# Sequence changes in a minibinder against the exoribonuclease Rnm

The target was the 5'-3' exoribonuclease Rnm from Gammaproteobacteria.

Target sequence: MRVGTLAITDHDTTAGIAAAREEISRSGLALNLIPGVEISTVWENHEIHIVGLNIDIAHPMMCDFLAQQTERRQQRARLIAERLDKAHIPGAWEGALRLADGGAVTRGHFARFLVECGKATTMADVFKKYLARGKTGYVPPQWCTIEQAIDVIHHSGGKAVLAHPGRYDLSAKWLKRLVAHFC

Starting binder sequence: QRRRFEAELEADVFYGGRTYRYRFRVTPLRLGGLVLPTAEPRLISSSGSSSSDDDREPIVVTSRDPDELTYTVTAVFPDGPVIVSVTVPDDD

The two are predicted to dock like this:
Amino acid sequence: MRVGTLAITDHDTTAGIAAAREEISRSGLALNLIPGVEISTVWENHEIHIVGLNIDIAHPMMCDFLAQQTERRQQRARLIAERLDKAHIPGAWEGALRLADGGAVTRGHFARFLVECGKATTMADVFKKYLARGKTGYVPPQWCTIEQAIDVIHHSGGKAVLAHPGRYDLSAKWLKRLVAHFC
Amino acid sequence: QRRRFEAELEADVFYGGRTYRYRFRVTPLRLGGLVLPTAEPRLISSSGSSSSDDDREPIVVTSRDPDELTYTVTAVFPDGPVIVSVTVPDDD
């Protein structure tokens, strides 16, 4: 492995960075670790991710912001479970919580639960049938705005980058609007 | 036994009037109990009407998507807004 510089930018959390720093120091690995985060936002009914690089993970504004995002993710997860229960798929919260194994409950955990229940044979089919926009278990995300994500990244001393713009499944017109808004 | 985060993937990016094609050799990096996909992007072709220096060492950025159970591995080049990414399944 010959990676010289690596940024860890997990969605709405910096929890893995302290452990990674400690392990790099303990092992003497010649790896330059850039602390980062990928912040989930909603723009024009699209989920857009803003990467923050070289952030101060201990900055109070960043910590408070990520705690709010974590709460939003938990609220969405509970609503997903409620929608599945109302659609006669009970036990989804408990199943997803078990599969999360101490971590935060995500749509991926609901998808694994639904596969266990025999609702579909693959994760992709489960998302298509139950968790995608317009389906029984879909809950619209209520993340922050792009402006809020950029602001907290800048206040924490970091640089904001628009994550994977080609993957948002946008028409050329919408992609231009997104880039203009980001810049 | 499944070998997590081992793949070769290709991606294109348009920058400065040129098309760049990169090959990502994705390999696992172990940091104690943490296992991350890392990549060494290698330029395999370029074309277009303008020229730019594309041999610069990128910052490799990893991001886990807990909703899709995937990682995105992105190369960010310090001298420009060239961003090339691939998606790696987290199939553990």
């Amino acid at each position: 492995m010959r990676v010289g510089t690596l940024a860890i930018t997990d969605h709405d959390t910096t929890a893995g960075i302290a452990a990674a720093r400690e392990e790099i120091s303990r092992s003497g690995l010649a790896l330059n670790l850039i602390p980062g985060v990928e912040i989930s936002t909603v723009w024009e009914n699209h989920e857009i991710h803003i990467v923050g690089l070289n952030i101060d993970i201990a900055h109070p504004m960043m910590c408070d912001f990520l705690a709010q995002q974590t709460e939003r993710r938990q609220q969405r997860a509970r609503l997903i479970a409620e929608r599945l229960d109302k659609a006669h798929i009970p036990g989804a919260w408990e199943g997803a919580l078990r599969l999360a194994d101490g971590g935060a409950v995500t749509r991926g955990h609901f998808a694994r639960f639904l596969v266990e229940c025999g609702k579909a044979t693959t994760m992709a089919d489960v998302f298509k049938k139950y968790l995608a926009r317009g389906k029984t278990g879909y809950v619209p995300p209520q993340w922050c705005t792009i402006e809020q994500a950029i602001d907290v990244i800048h206040h924490s001393g970091g640089k904001a980058v628009l994550a994977h713009p080609g993957r948002y499944d946008l028409s050329a017109k919408w992609l231009k609007r997104l880039v203009a808004h980001f810049c | 036994q499944r070998r997590r985060f081992e793949a070769e993937l290709e991606a294109d990016v348009f920058y400065g009037g040129r098309t760049y094609r990169y090959r990502f050799r994705v390999t696992p990096l172990r940091l104690g109990g943490l296992v991350l996909p890392t990549a060494e992007p290698r330029l395999i072709s370029s074309s277009g009407s303008s020229s730019s220096d594309d041999d610069r060492e990128p910052i490799v950025v990893t991001s886990r998507d807990p909703d899709e159970l995937t990682y995105t591995v992105t190369a960010v080049f310090p001298d420009g807004p060239v961003i090339v990414s691939v998606t790696v399944p987290d199939d553990d």

All structures and binding effects described here were computed, and none was measured.

## Step 1. Positions 63 and 67

Upon swapping S to R at position 63 and D to E at position 67 of the binder, the complex was predicted to form far less readily than with the starting design, which remained the reference. S63 had hydrogen-bonded to target E38 and the backbone of target T9, while D67 had formed salt bridges with target R73, R76 and R107. The variant could not be placed reliably. Glutamate preserves the negative charge, making the bulky arginine the likelier culprit, but the swaps were not separated.

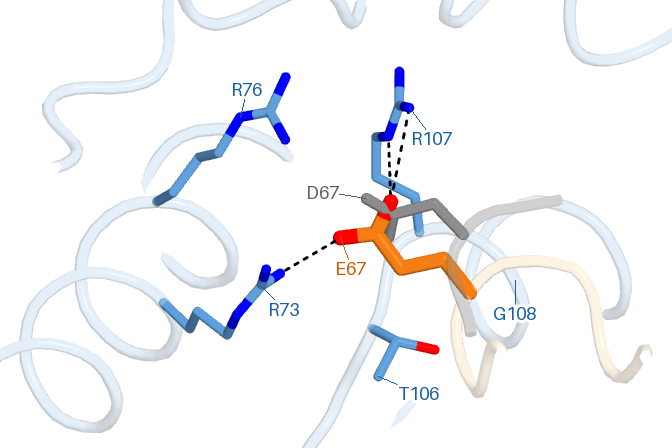
D to E at position 67, with the old side chain in gray, the new one in orange and target residues, including R73, R76 and R107, in blue. In every panel, a dashed line is a polar contact in that particular model; the text follows the consensus of the predictions, so the two can differ.

## Step 2. Positions 63, 64 and 87

The effect of S to Y at position 63, R to V at position 64 and T to D at position 87 was a large drop in predicted target engagement. In the reference, the backbone of R64 had hydrogen-bonded to target D10 and H11, and T87 had lain at the edge of target R167. No dependable binding mode emerged, and the swaps were discarded. Tyrosine may have overfilled the serine's polar site, although either other swap could have contributed.

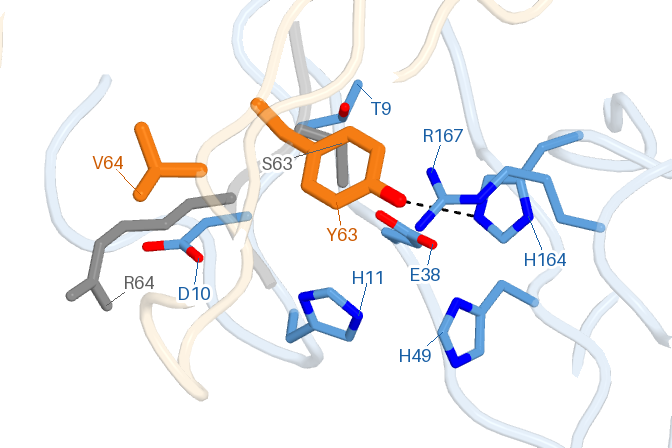
S to Y at position 63 and R to V at position 64, near target T9, D10, H11 and E38.

## Step 3. Positions 65, 67 and 85

Consider D to M at position 65, D to L at position 67 and S to L at position 85. Predicted affinity fell far below that of the reference, which was kept. D65 had rested against target H11, S85 had grazed target H164, and D67 had faced a cluster of target arginines. The variant's position was uncertain, but leucine cannot form salt bridges, so lost charge pairing was one plausible cost.

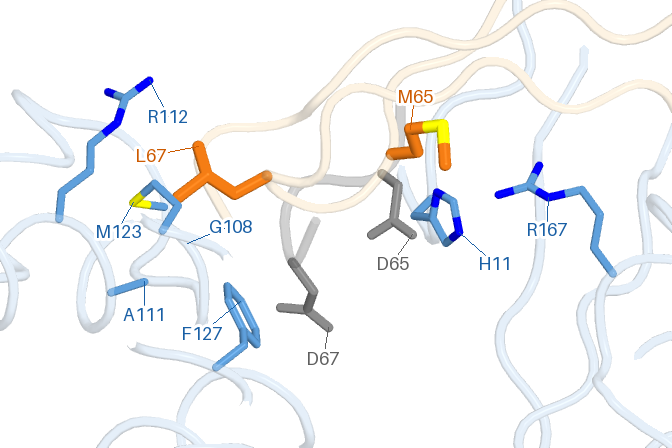
D to L at position 67 and D to M at position 65, overlaid on the earlier design's pose, with target H11, G108, R112 and M123.

## Step 4. Positions 38 and 40

Upon swapping T to Q at position 38 and E to I at position 40, the complex was expected to form much less readily, and neither swap was retained. T38 had sat against target V3 and L6, and E40 had hydrogen-bonded to the backbone of target R2. An isoleucine side chain cannot make that bond, and glutamine is longer and more flexible than threonine. Either might have loosened this strand's hold, though no trustworthy arrangement was available to check.

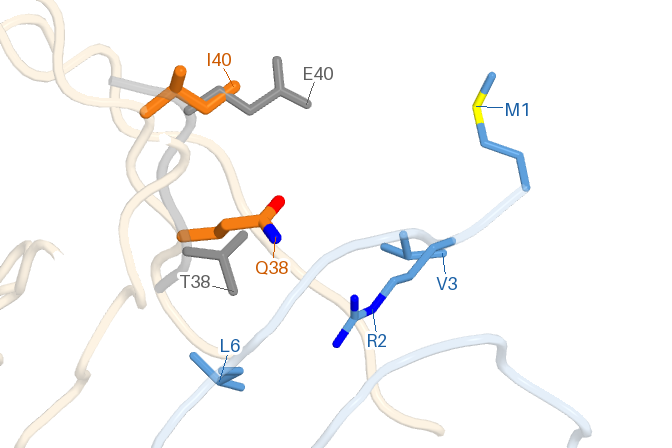
T to Q at position 38 and E to I at position 40, beside target M1, R2, V3 and L6.

## Step 5. Position 61

The effect of V to A at position 61 was a large improvement in computed engagement, and this variant became the reference. The position lay in the binder's fourth strand, whose backbone paired with the target from T5 to T9. Valine had contacted target A7 and T9; alanine kept the A7 contact. Neighboring T62 gained packing against target L6 and I8, although some contacts were lost, including the salt bridge from D67 to target R76. The smaller side chain probably let the paired strands settle together more comfortably.

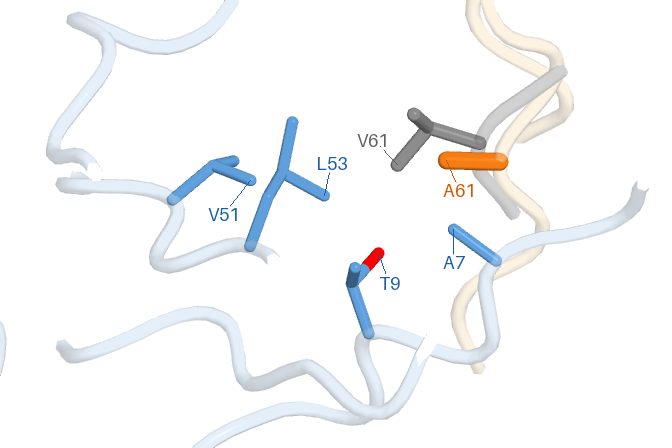
V to A at position 61, among target A7, T9, V51 and L53.

## Step 6. Position 80

Consider G to L at position 80. Relative to the reference, predicted affinity was neither appreciably raised nor lowered, and glycine stayed. Neither residue made a lasting contact with the target from this loop, so the added hydrophobic surface apparently had nothing to bury itself against.

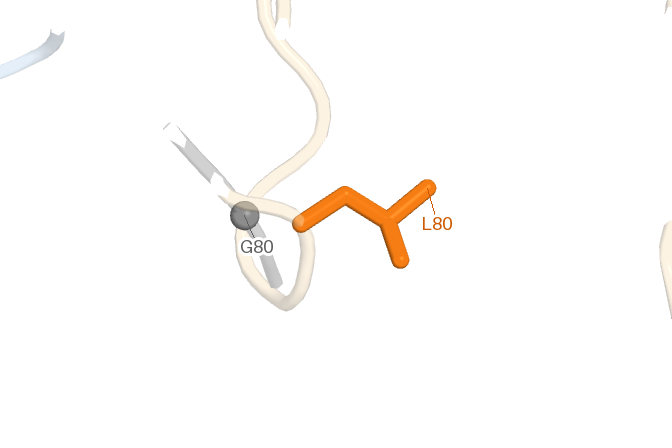
G to L at position 80, with no target residue near enough to be drawn.

## Step 7. Positions 33 and 65

Upon swapping G to P at position 33 and D to S at position 65, the complex was predicted to form more readily, and both loop swaps joined A61 in the reference. Position 33 had no persistent target contact before or after, and S65 only brushed target H11, where aspartate had made fuller contact. Nearby, P66 gained contact with target R73 and D67 with target T106, while D67 lost its salt bridge to target R73 and its packing against target R107. Proline may have stiffened its loop, or serine may have let the other loop reseat; the credit could not be assigned.

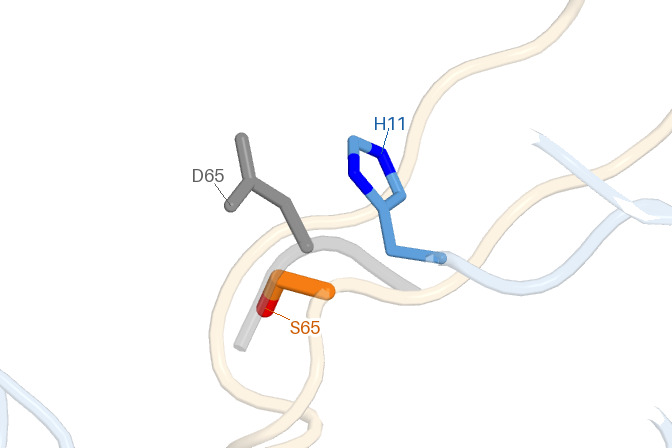
D to S at position 65, next to target H11.

## Step 8. Position 61

The effect of A to Y at position 61 was a steep reduction in modelled engagement, so alanine was kept. It had fitted against target A7 and T9, whereas the tyrosine variant found no convincing placement. With alanine also well ahead of valine, the simplest reading was that this site had room for only a small side chain.

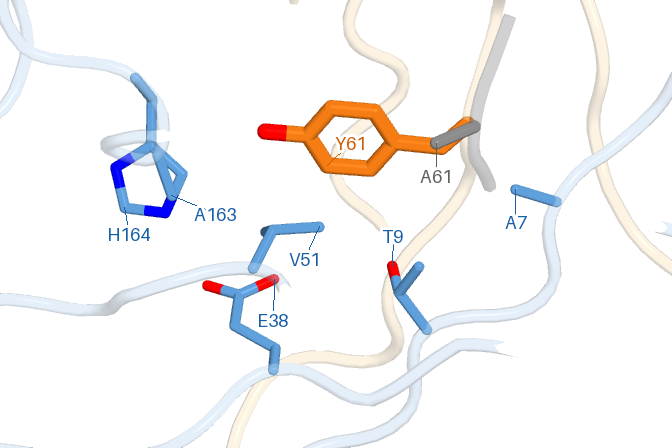
A to Y at position 61, among target A7, T9, E38, V51, A163 and H164.

## Step 9. Positions 29, 69 and 81

Consider L to V at position 29, L to A at position 69 and P to Y at position 81. Predicted affinity was lowered, and the reference stood. V29 still skimmed target L6 and L29 but no longer reached target L31, and A69 lost a light contact with target G108. P81 had been in marginal contact with target V161 and L162, whereas Y81 lay against target F182 and C183. Elsewhere, R64 lost its salt bridge and packing with target D10 and its backbone bond with target H11. The new aromatic contact apparently did not offset the combined losses.

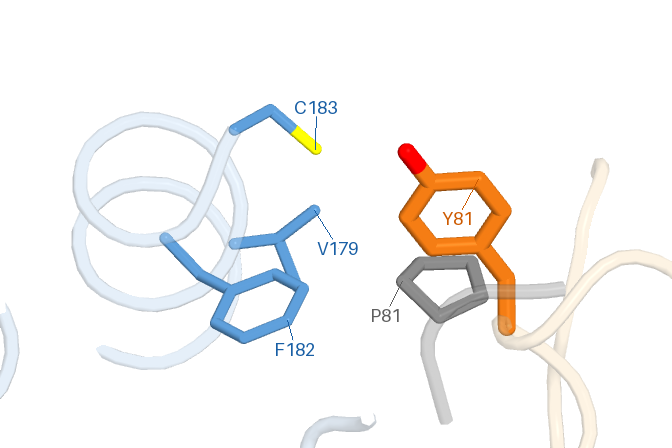
P to Y at position 81, with target V179, F182 and C183.

## Step 10. Position 62

Upon swapping T to I at position 62, the complex was computed to form less readily, and threonine remained. Isoleucine preserved the backbone pairing with target A7 and T9 and the contact with target L6, but not the contact with target I8. R64 also lost the same interactions as in step 9. Both residues are beta-branched and suit strands, so isoleucine's extra bulk or missing hydroxyl may have disturbed the local fit.

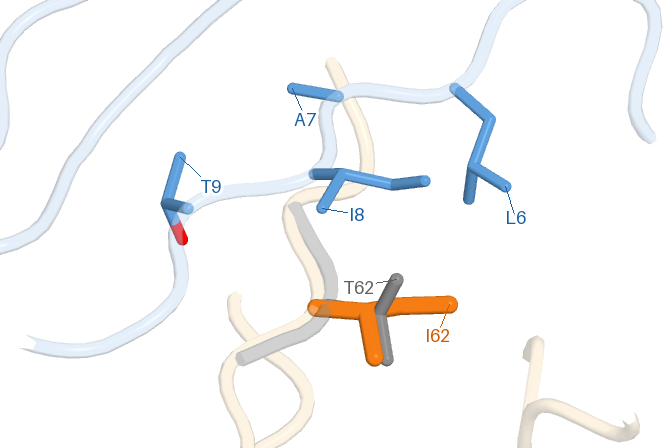
T to I at position 62, alongside target L6, A7, I8 and T9.

## Step 11. Position 63

The effect of S to E at position 63 was a large loss of predicted engagement, and the swap was dropped. Serine had hydrogen-bonded to both the backbone and side chain of target T9; with glutamate, the binder had no well-defined position. A longer, negatively charged side chain probably suited neither the available space nor the nearby target acids D10 and E38.

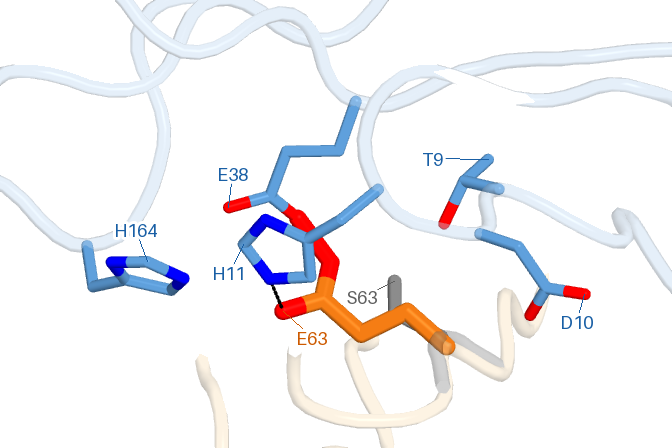
S to E at position 63, near target T9, D10, H11 and E38.

## Step 12. Positions 14 and 62

Consider F to I at position 14 and T to N at position 62. Expected affinity was greatly lowered, leaving the reference unchanged. Position 14 made no stable target contact with either residue. N62 retained neither threonine's packing against target L6 and I8 nor its backbone bonds to target A7 and T9. The binder shifted, with E40 meeting target R2 and R64 losing interactions with target D10 and H11. Asparagine favors strands less than threonine does and may have undone the pairing, although an effect from position 14 could not be excluded.

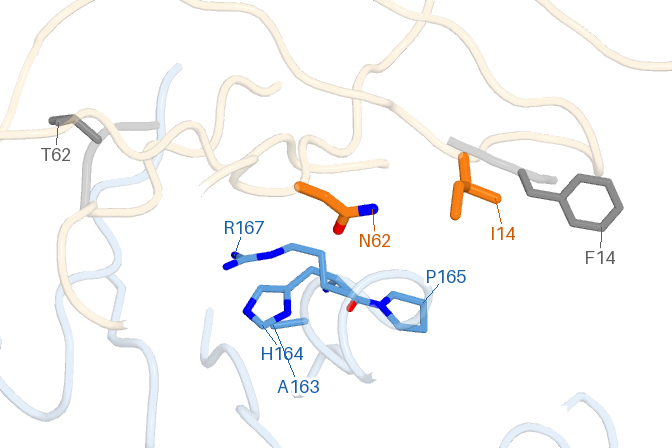
T to N at position 62 and F to I at position 14, with the old binder overlaid on the new pose, near target A163, H164, P165 and R167.

## Step 13. Position 31

Upon swapping L to H at position 31, the complex was predicted to form far less readily, so leucine was retained. Binder L31 had leaned against E23 in a target helix, and the variant could not be positioned with any certainty. The more polar histidine may have been a poor match for a surface that also included target A20 and I24, though that modest contact hardly explained so large a drop.

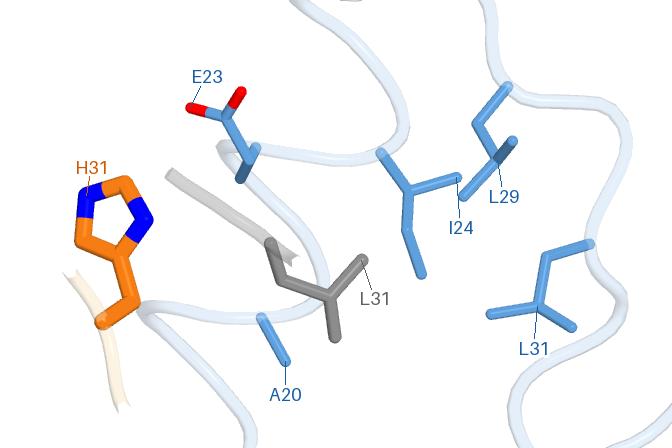
L to H at position 31, overlaid on the earlier design's pose, with target A20, E23, I24, L29 and L31.

## Step 14. Positions 13, 80 and 83

The effect of V to L at position 13, G to L at position 80 and I to A at position 83 was improved engagement in the predictions, and all three entered the reference. Position 13 still had no consistent target contact, and L80 lightly met target K159 and V161. Where I83 had pressed against target V161, L162 and A163, A83 formed backbone-to-backbone hydrogen bonds with target L162 and H164. V82 also gained contact with target L162, and I59 with target L53.

Trimming position 83 plausibly let the backbones approach and pair, echoing step 5. That swap was not tested alone, however, and L80, though neutral in step 6, might have mattered in this setting.

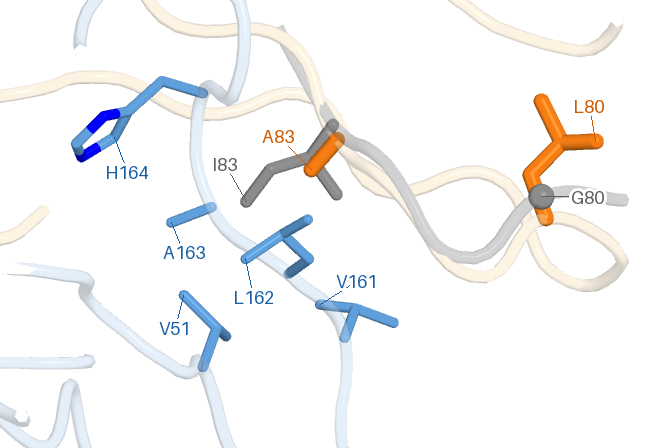
I to A at position 83 and G to L at position 80, with target V161, L162, A163 and H164.

## Step 15. Positions 60, 62 and 63

Consider V to F at position 60, T to L at position 62 and S to V at position 63. Predicted affinity was sharply lowered, and none was carried forward. F60 kept the backbone bond to target A7, added another to target T5 and contacted target L6. L62, however, lost its contact with target L6 and its backbone pairing with target A7 and T9, leaving only a bond from its backbone to T9. V63 touched target H11 and E38 but lacked serine's hydrogen bonds. The added nonpolar contacts seemingly could not replace the lost polar ones.

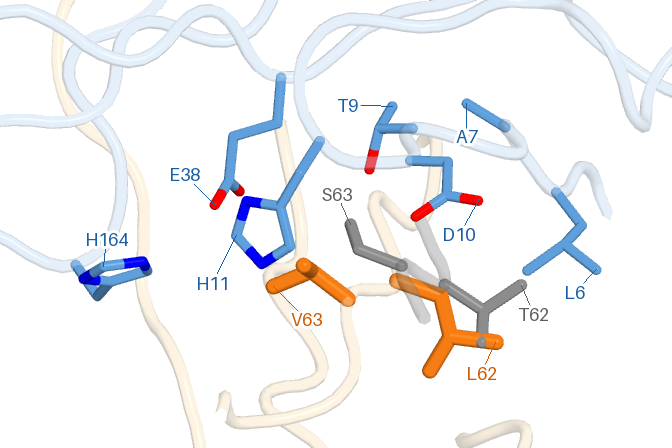
T to L at position 62 and S to V at position 63, near target L6, A7, T9, H11 and E38.

## Step 16. Position 63

Upon swapping S to I at position 63, the modelled complex formed far less readily, and serine stayed. Isoleucine lay against target D10 in place of serine's hydrogen bonds to target T9 and E38. I59 also lost contact with target L53, and P66 with target R73. Arginine, tyrosine, glutamate, valine and isoleucine had each appeared here in much poorer variants, glutamate and isoleucine as lone swaps, suggesting that the site needed both small size and a well-placed hydroxyl.

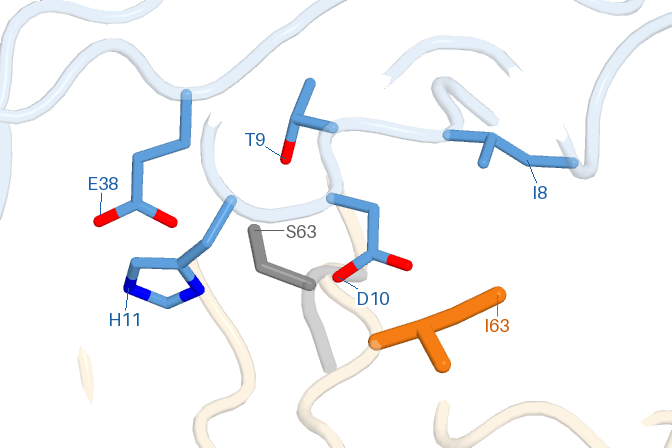
S to I at position 63, among target I8, T9, D10, H11 and E38.

## Step 17. Positions 59 and 80

The effect of I to F at position 59 and L to I at position 80 was a reduction in computed engagement, and the reference was kept. F59 maintained the contacts with target I34 and L53 and added target T5, while I80 grazed target V161 but no longer K159. Binder L31 regained contact with target E23, but P66 parted from target R73 and V76 from target V161. The larger ring or the altered branching may have nudged the binder at the expense of other contacts.

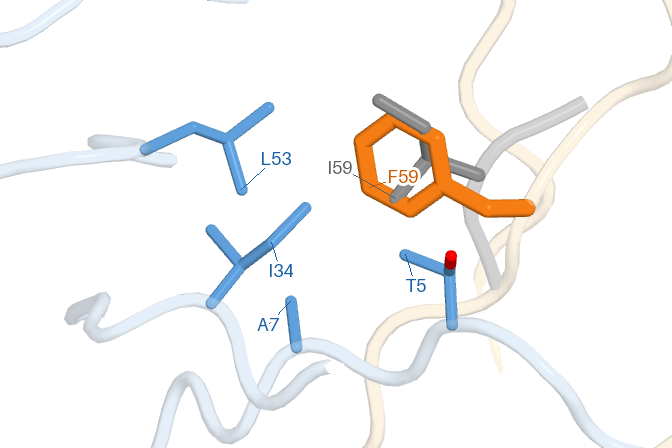
I to F at position 59, with target T5, A7, I34 and L53.

## The resulting design and the target's preferences

The best design was the variant from step 14, predicted to bind far better than the start. It carried V to L at position 13, G to P at position 33, V to A at position 61, D to S at position 65, G to L at position 80 and I to A at position 83.

Final binder sequence: QRRRFEAELEADLFYGGRTYRYRFRVTPLRLGPLVLPTAEPRLISSSGSSSSDDDREPIVATSRSPDELTYTVTAVFPDLPVAVSVTVPDDD

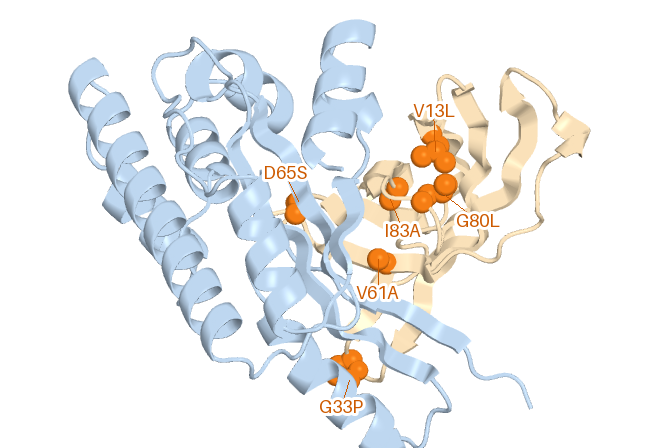
The whole final complex, with the target in pale blue, the binder in pale orange and side chains that differ from the start as orange spheres.

The confidently predicted interface rested on backbone pairing in two regions: binder positions 60 to 64 ran along target A7 to D10, and binder P81 and A83 bonded to the target stretch from L162 to H164. Within these regions, the predictions favored compact side chains: alanine at 61, threonine at 62, serine at 63 for its bonds to target T9 and E38 and, less certainly, alanine at 83.

Around this core, the favored design kept hydrophobic residues, with F14 against target G166 and L175, L36 against target I8, I59 against target I34 and L53, V76 against target L53 and V161, and V82 against target L162 and V179. The predictions also preferred leucine to histidine at binder position 31. Support for binder P33, T38, E40, S65 and D67 came only from grouped swaps. Above all, the predictions favored avoiding extra bulk at positions 61 to 63, and preserving the hydrogen bonds there even when a larger side chain offered new packing.